# Tuning a minibinder against a YARHG domain protein

The target, a YARHG domain-containing protein from Bacillota (possibly one domain of it): MTIEYVLPNSSNEEISESDLENLSEWEVRIARNEIMARHGRKFNDESLQEYFDNCSWYSGTVDPEEFDKDYENNLNELEKKNIVTIKNYEKEKGYN

The starting binder, 63 residues long: NEKEKMIEDLKEIKKVLEKMLQQIMADMKANGEDDPPAREIIKILFKMMPVLRLAIRELSAQQ

Folding the sequences together gives this model.
């Protein structure tokens, strides 16, 4: 597991609020999006795309629209749950 | 408390480095030209950010 991940275990372990509380707003956003980036999702947001392009583990292979059409099958159940957990945290903190 | 202050200092340092990283990446893209010194700084920051995240997490978990 590469040290570059914000949340290295977000594809195979349940994420909790304690995993997020010491992260900045930007790091929380990266943590949510890196779940999809592990599967090669590209991003329309240039700052996200630039960030992941600098990650040694990342290879952008799937257009975001194509990925999102098959969202339910592109991610496992834990990954989907963790994305919701992080989204709820962002909403509660007023980040989005 | 000394531990709480250390955690806050580490978070502040991390935030400053985060802003530097975002600014350097944006500047390189806006100028459209590769900048080897800037790329080396990006690599260093990518190594530093995870270390800071780990240190903050470990200190916070101890109390």
């Amino acid at each position: 597991m590469t040290i570059e991940y914000v949340l290295p275990n977000s594809s195979n372990e349940e994420i909790s609020e304690s995993d997020l509380e010491n992260l900045s707003e930007w790091e929380v956003r990266i943590a949510r999006n890196e779940i999809m980036a592990r599967h090669g999702r590209k991003f329309n947001d240039e700052s996200l795309q630039e960030y992941f392009d600098n990650c040694s583990w990342y290879s952008g292979t799937v257009d975001p629209e194509e990925f999102d059409k098959d969202y339910e099958n592109n991610l496992n159940e834990l990954e989907k749950k963790n994305i919701v957990t992080i989204k709820n945290y962002e909403k509660e903190k007023g980040y989005n | 408390n000394e531990k709480e202050k250390m955690i806050e200092d580490l978070k502040e340092i991390k935030k400053v480095l985060e802003k530097m990283l975002q600014q350097i990446m944006a500047d390189m893209k806006a100028n459209g030209e590769d900048d080897p010194p800037a790329r080396e700084i990006i690599k260093i920051l990518f190594k530093m950010m995870p270390v800071l995240r780990l240190a903050i997490r470990e200190l916070s978990a101890q109390q």

Two binder helices lay across a site that combined hydrophobic target side chains (Ile3, Val6, Leu23, Trp26, Tyr51), polar ones (Asn22, Ser24, Asn54) and acidic ones (Glu27, Glu46, Glu50). All structures and binding changes described here were computed by a predictive model, not measured. Each round made replacements in the running best binder, initially the starting design.

## Round 1: p.Lys14Asp/p.Ile42Leu/p.Ser60Thr

Binder Lys14 formed a salt bridge with target Glu27, Ile42 grazed target Asn54, and Ser60 hydrogen-bonded to target Asn22. Compared with the running best, these replacements produced far looser predicted binding.

No reliable pose emerged. Aspartate may have repelled target Glu27, although its effect could not be separated from the others.

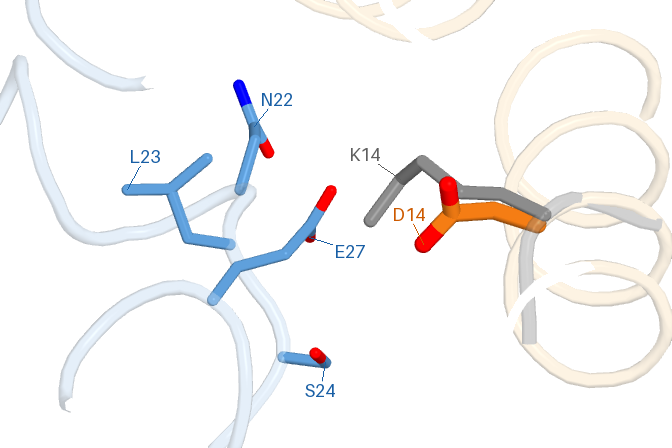
p.Lys14Asp overlaid on the earlier pose, with the old side chain gray, the new one orange, and target Asn22, Leu23, Ser24 and Glu27 blue. The close-ups each come from a single predicted structure, whose polar contacts are dashed; the text goes by what most predictions agree on, which may be fewer bonds.

## Round 2: p.Lys29Ala/p.Arg53Met/p.Arg57Lys

Binder Lys29 lay against target Glu46 and Glu50. Binder Arg53 touched target Val6 and Leu23 and paired with Glu27, while binder Arg57 had no steady partner. The prediction was that binding deteriorated sharply.

The variant could not be placed confidently. Losing the well-connected Arg53 was a plausible cause, since methionine lacks its charged, hydrogen-bonding tip.

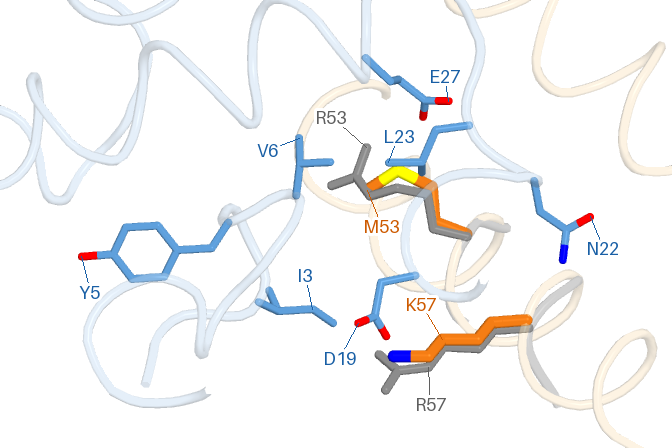
p.Arg53Met/p.Arg57Lys overlaid on the earlier pose, near target Val6, Leu23 and Glu27.

## Round 3: p.Lys11Met/p.Glu18Phe/p.Phe46Tyr

Binder Lys11 and Glu18 hydrogen-bonded to target Asn22 and Ser24 respectively, and binder Phe46 rested on target Tyr51, Asn54 and Cys55. With all three replaced, modelled affinity fell steeply.

The pose was uncertain, but neither methionine nor phenylalanine would be expected to preserve those hydrogen bonds.

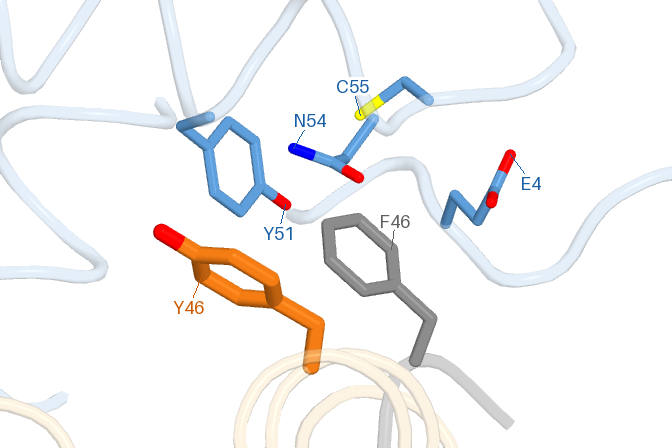
p.Phe46Tyr beside target Glu4, Tyr51, Asn54 and Cys55.

## Round 4: p.Glu18Gln/p.Gln22His/p.Lys29Phe

Binder Glu18 and Gln22 both touched target Trp26, and binder Lys29 met target Glu46 and Glu50. Replacing them seemed to diminish predicted affinity greatly.

No dependable structure explained why. Removing the negative charge of Glu18 near target Glu27 was evidently not enough to make this combination work.

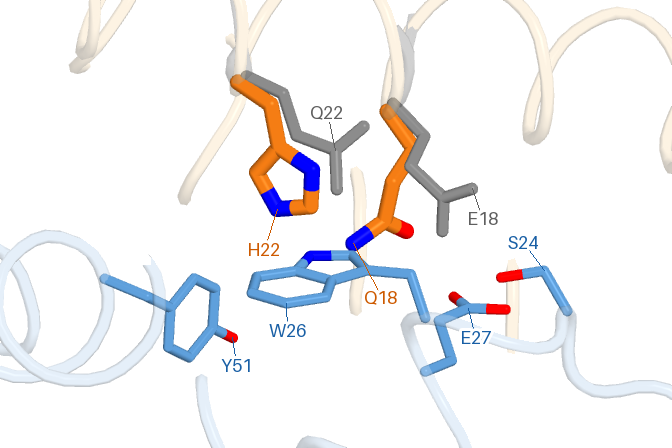
p.Glu18Gln/p.Gln22His overlaid on the earlier pose, with target Ser24, Trp26, Glu27 and Tyr51.

## Round 5: p.Glu18Leu

Binder Glu18 hydrogen-bonded to target Ser24, leaned on Trp26 and sat near the like-charged Glu27. Leucine here produced far looser computed binding than the running best.

There was no trustworthy pose, but this lone replacement showed that the position mattered. The hydrogen bond probably outweighed any benefit of hydrophobic packing or relieved repulsion.

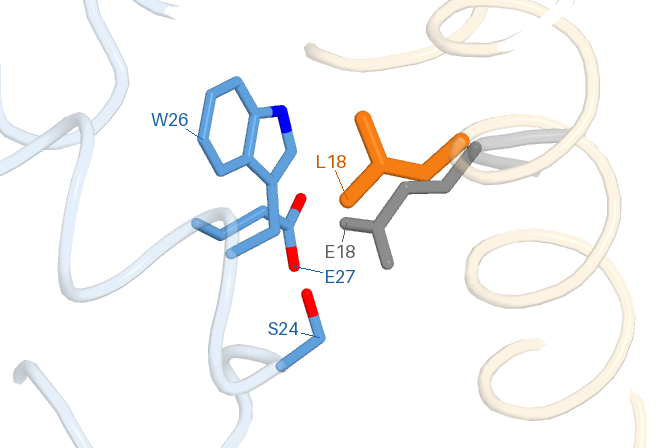
p.Glu18Leu near target Ser24, Trp26 and Glu27.

## Round 6: p.Pro50Ala

Binder Pro50, within the second helix, touched target Ile3. The verdict for alanine was that predicted binding improved, making this the running best.

Ala50 kept that contact, while binder Phe46, Lys47 and Met49 newly reached target Glu4, Ile3 and Glu27 respectively. Proline cannot donate a helical backbone hydrogen bond, so its removal may have let the helix settle against the target.

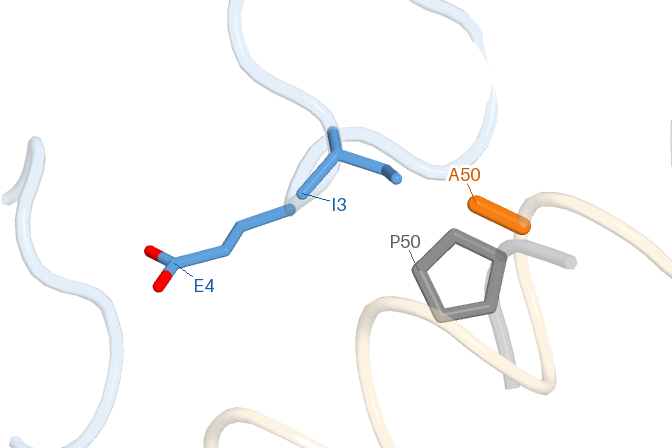
p.Pro50Ala beside target Ile3 and Glu4.

## Round 7: p.Lys15Gln/p.Arg53Ile

Binder Lys15 only brushed target Ser24, whereas binder Arg53 engaged target Val6, Leu23 and Glu27. With both replacements introduced, expected affinity fell dramatically.

No confident placement was found. A second collapse involving Arg53 suggested a need for its long, polar side chain, though it had not been replaced alone.

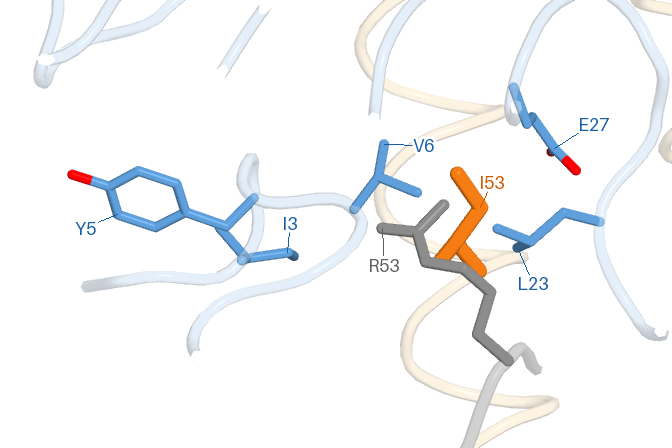
p.Arg53Ile among target Ile3, Tyr5, Val6, Leu23 and Glu27.

## Round 8: p.Lys14Arg/p.Arg57Lys

Binder Lys14 paired with target Glu27, and binder Arg57 made no lasting contact. The exchange seemed to enhance predicted affinity greatly, and both replacements were carried forward.

Arg14 kept the salt bridge, touched target Ser24 and hydrogen-bonded to the backbone of target Asn22. Binder Arg39 gained a salt bridge to target Glu50, while some first-helix packing was lost. Arginine's broad tip can serve several partners at once, making Arg14 a likelier contributor than the unengaged Lys57, though neither was tested alone.

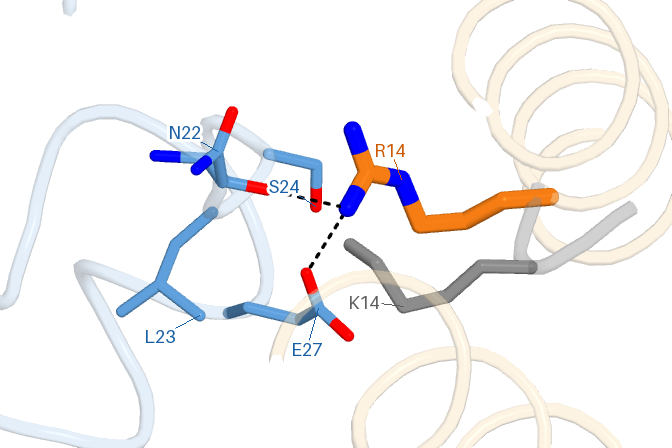
p.Lys14Arg with target Asn22, Leu23, Ser24 and Glu27.

## Round 9: p.Ala38Gly/p.Ala50Asn

Binder Ala38 had no steady partner, and Ala50 touched target Ile3. Compared with the running best, the pair produced equivalent predicted binding and was not kept.

Asn50 added hydrogen bonds to the backbone of target Thr2 and Glu4, but binder Arg53 lost its bonds to target Ile3 and Glu27. These shifts may have cancelled, or glycine may have loosened the helix.

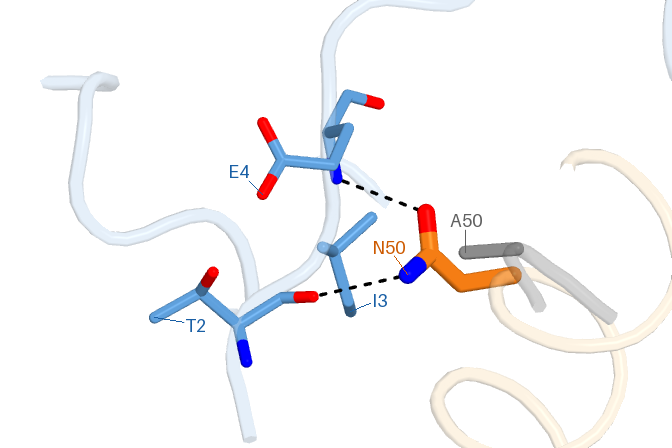
p.Ala50Asn beside target Thr2, Ile3 and Glu4.

## Round 10: p.Ala50Asn/p.Leu52Val/p.Ser60Ala

Binder Ala50 met target Ile3, Leu52 of the binder had no stable contact, and its Ser60 hydrogen-bonded to target Asn22. Here modelled binding improved, and all three replacements entered the running best.

Asn50 again bonded to the target backbone, while Ala60 merely grazed target Asn22. Binder Arg53 again lost its salt bridge, but this time moved its backbone hydrogen bond from target Ile3 to Glu4. Satisfying this loop's backbone may have helped, although no single replacement could be credited.

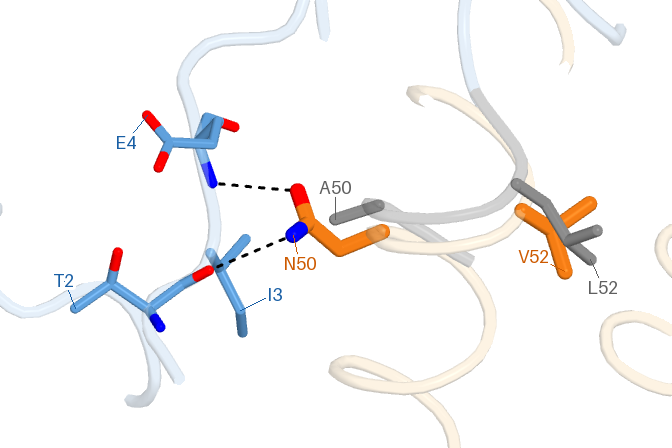
p.Ala50Asn/p.Leu52Val with target Thr2, Ile3 and Glu4.

## Round 11: p.Met25Tyr/p.Glu33Lys/p.Gln63Leu

Binder Met25 lay on target Glu46, Ser47 and Glu50; binder loop residues Glu33 and Gln63 lacked steady contacts. With these replaced, computed affinity held steady, and the running best stood.

Tyr25 hydrogen-bonded to target Glu50, and binder Arg39 gained a salt bridge to target Glu46. The added contacts brought no evident benefit.

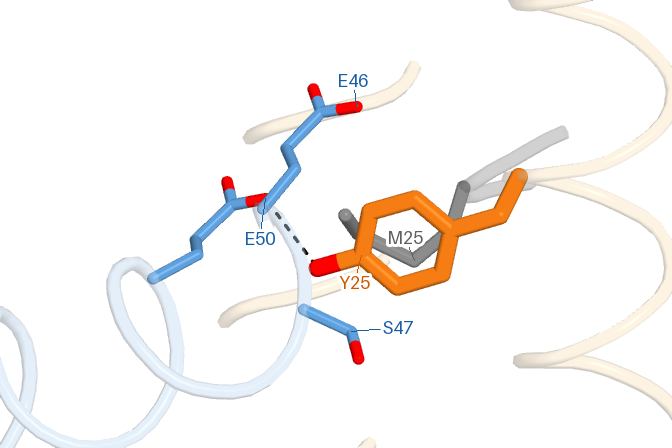
p.Met25Tyr near target Glu46, Ser47 and Glu50.

## Round 12: p.Ala26Asp/p.Lys47Gln

Binder Ala26 had no regular partner, and Lys47 touched target Met1. The replacements seemed to leave predicted affinity intact and were set aside.

Gln47 still touched target Met1, suggesting that this contact needed no positive charge.

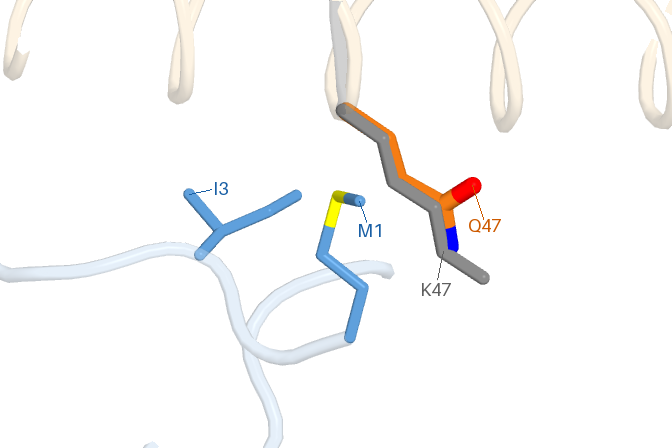
p.Lys47Gln beside target Met1 and Ile3.

## Round 13: p.Met25Lys/p.Phe46Met/p.Lys47Phe

Binder Met25 contacted target Glu46, Ser47 and Glu50; binder Phe46 covered target Glu50, Tyr51 and Asn54; binder Lys47 met target Met1. Against the running best, the trio produced far looser predicted binding.

All three positions stayed in contact, and Lys25 even formed a salt bridge with target Glu50. However, binder Glu18 and Leu21 lost target Trp26, and binder Val51 lost target Met1. The binder may have shifted, with no one replacement clearly responsible.

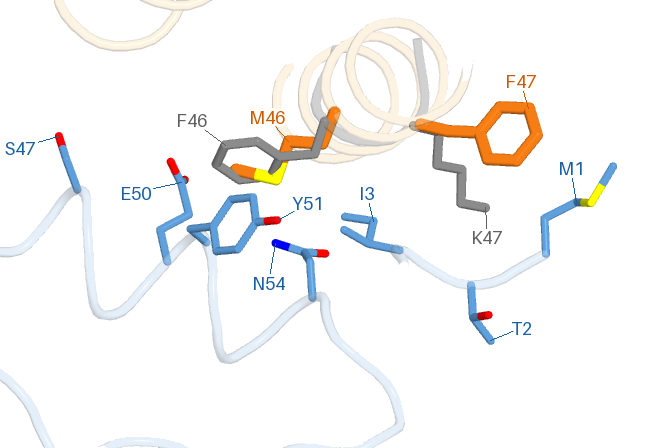
p.Phe46Met/p.Lys47Phe with target Met1, Ile3, Glu50, Tyr51 and Asn54.

## Round 14: p.Lys47Gln

Binder Lys47, which rested on target Met1, was now replaced alone. The computed result was that binding held steady, so lysine stayed.

Glutamine preserved the contact, probably because its methylene groups can pack much like those of lysine.

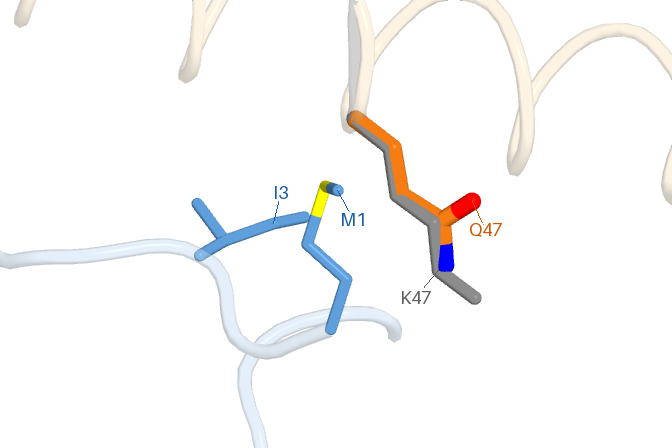
p.Lys47Gln with target Met1 and Ile3.

## Round 15: p.Met25Tyr

Binder Met25 sat against target Glu46, Ser47 and Glu50. With tyrosine alone introduced, predicted affinity was about the same, and methionine remained.

The hydrogen bond to target Glu50 returned. It perhaps only repaid the cost of displacing water from that carboxylate.

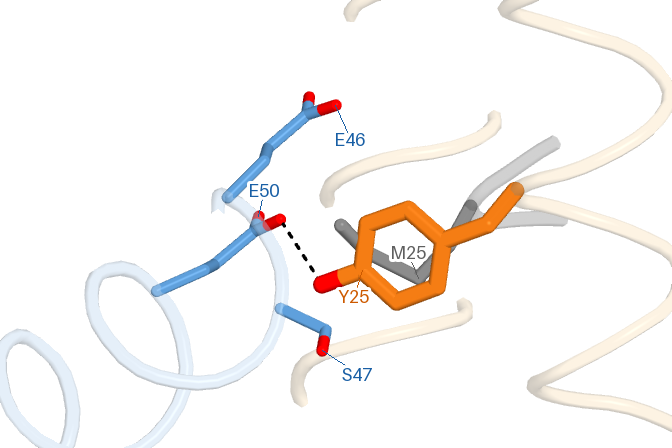
p.Met25Tyr beside target Glu46, Ser47 and Glu50.

## Round 16: p.Leu21Val/p.Lys29Asp/p.Lys57Gln

Binder Leu21 touched target Trp26, while binder Lys29 and Lys57 skimmed target Glu46 and Pro8 respectively. The replacements seemed to leave modelled affinity unchanged and were not adopted.

Val21 fell short of the target, Asp29 sat near the like-charged target Glu46, and Gln57 brushed target Val6 and Leu23. These binder positions were probably peripheral.

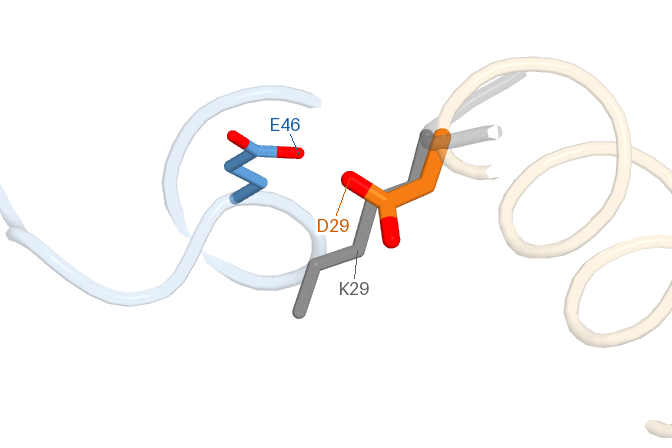
p.Lys29Asp near target Glu46.

## Round 17: p.Met25Tyr/p.Lys47Gln

Binder Met25 touched target Glu46, Ser47 and Glu50, and binder Lys47 touched target Met1. Together, the replacements produced predicted binding equivalent to the running best, which was retained.

Each new residue repeated its earlier contacts, and the two neutral changes showed no sign of cooperating.

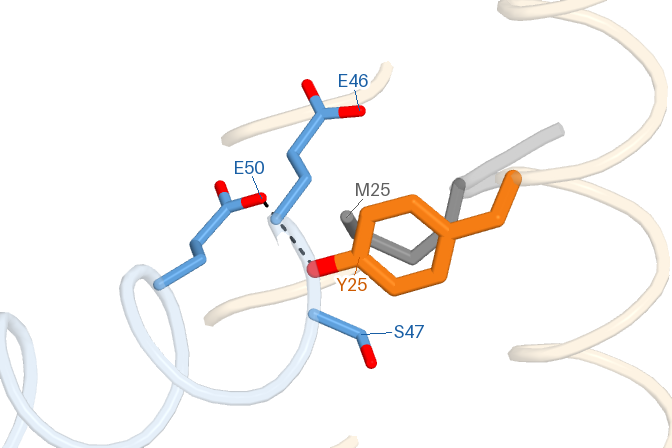
p.Met25Tyr with target Glu46, Ser47 and Glu50.

## Round 18: p.Glu18Lys/p.Lys57Val

Binder Glu18 engaged target Ser24 and Trp26 close to Glu27, and binder Lys57 grazed target Pro8. The upshot was that predicted binding deteriorated, and the pair was dropped.

Lys18 still touched target Trp26 but lacked the Ser24 hydrogen bond, and binder Val57 had no steady contact. Binder Lys11 and Leu21 also lost target Asn22 and Trp26 respectively. Those losses probably outweighed any gain from reversing the charge.

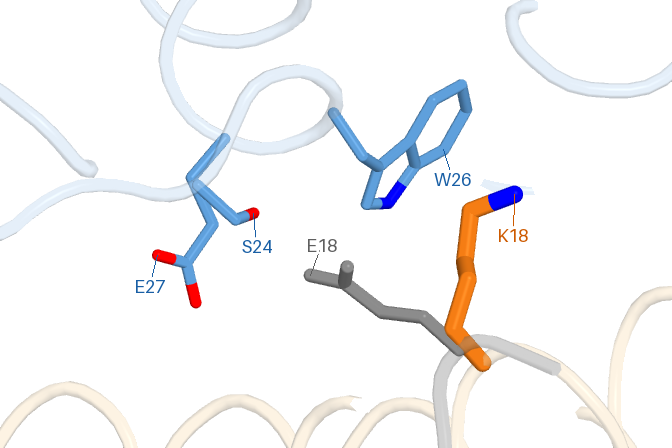
p.Glu18Lys near target Ser24, Trp26 and Glu27.

## The final design and what the target wants

The overall best came from round 10. It carried p.Lys14Arg/p.Pro50Asn/p.Leu52Val/p.Arg57Lys/p.Ser60Ala and was predicted to bind far better than the start, with a confidently modelled interface.

Its sequence: NEKEKMIEDLKEIRKVLEKMLQQIMADMKANGEDDPPAREIIKILFKMMNVVRLAIKELAAQQ

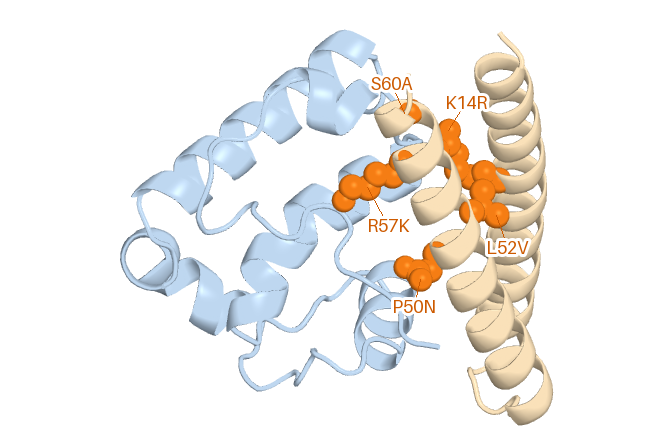
The final complex, with the target pale blue, the binder pale orange, and side chains that differ from the start as orange spheres.

On the binder's first helix, the predictions favored polar partners for target Asn22, Ser24 and Glu27: lysine at 11, arginine at 14 and glutamate at 18. Every variant lacking Glu18 fared worse, despite that residue's apparent charge conflict.

On the second helix, they favored alanine over proline at 50, with asparagine there bonding to the target backbone in the best combination. They also favored keeping Arg53, which ended up bonded to the backbone of target Glu4 and Tyr5, and an aromatic binder Phe46 against target Tyr51 and Asn54, although both were only replaced alongside other residues.

Binder positions 21, 25, 29, 47 and 57 tolerated some variation, and an extra hydrogen bond at 25 earned nothing. The predictions argued against leucine at 18 and proline at 50 and, less directly, against an acid at 14 or a hydrophobic substitute at 53.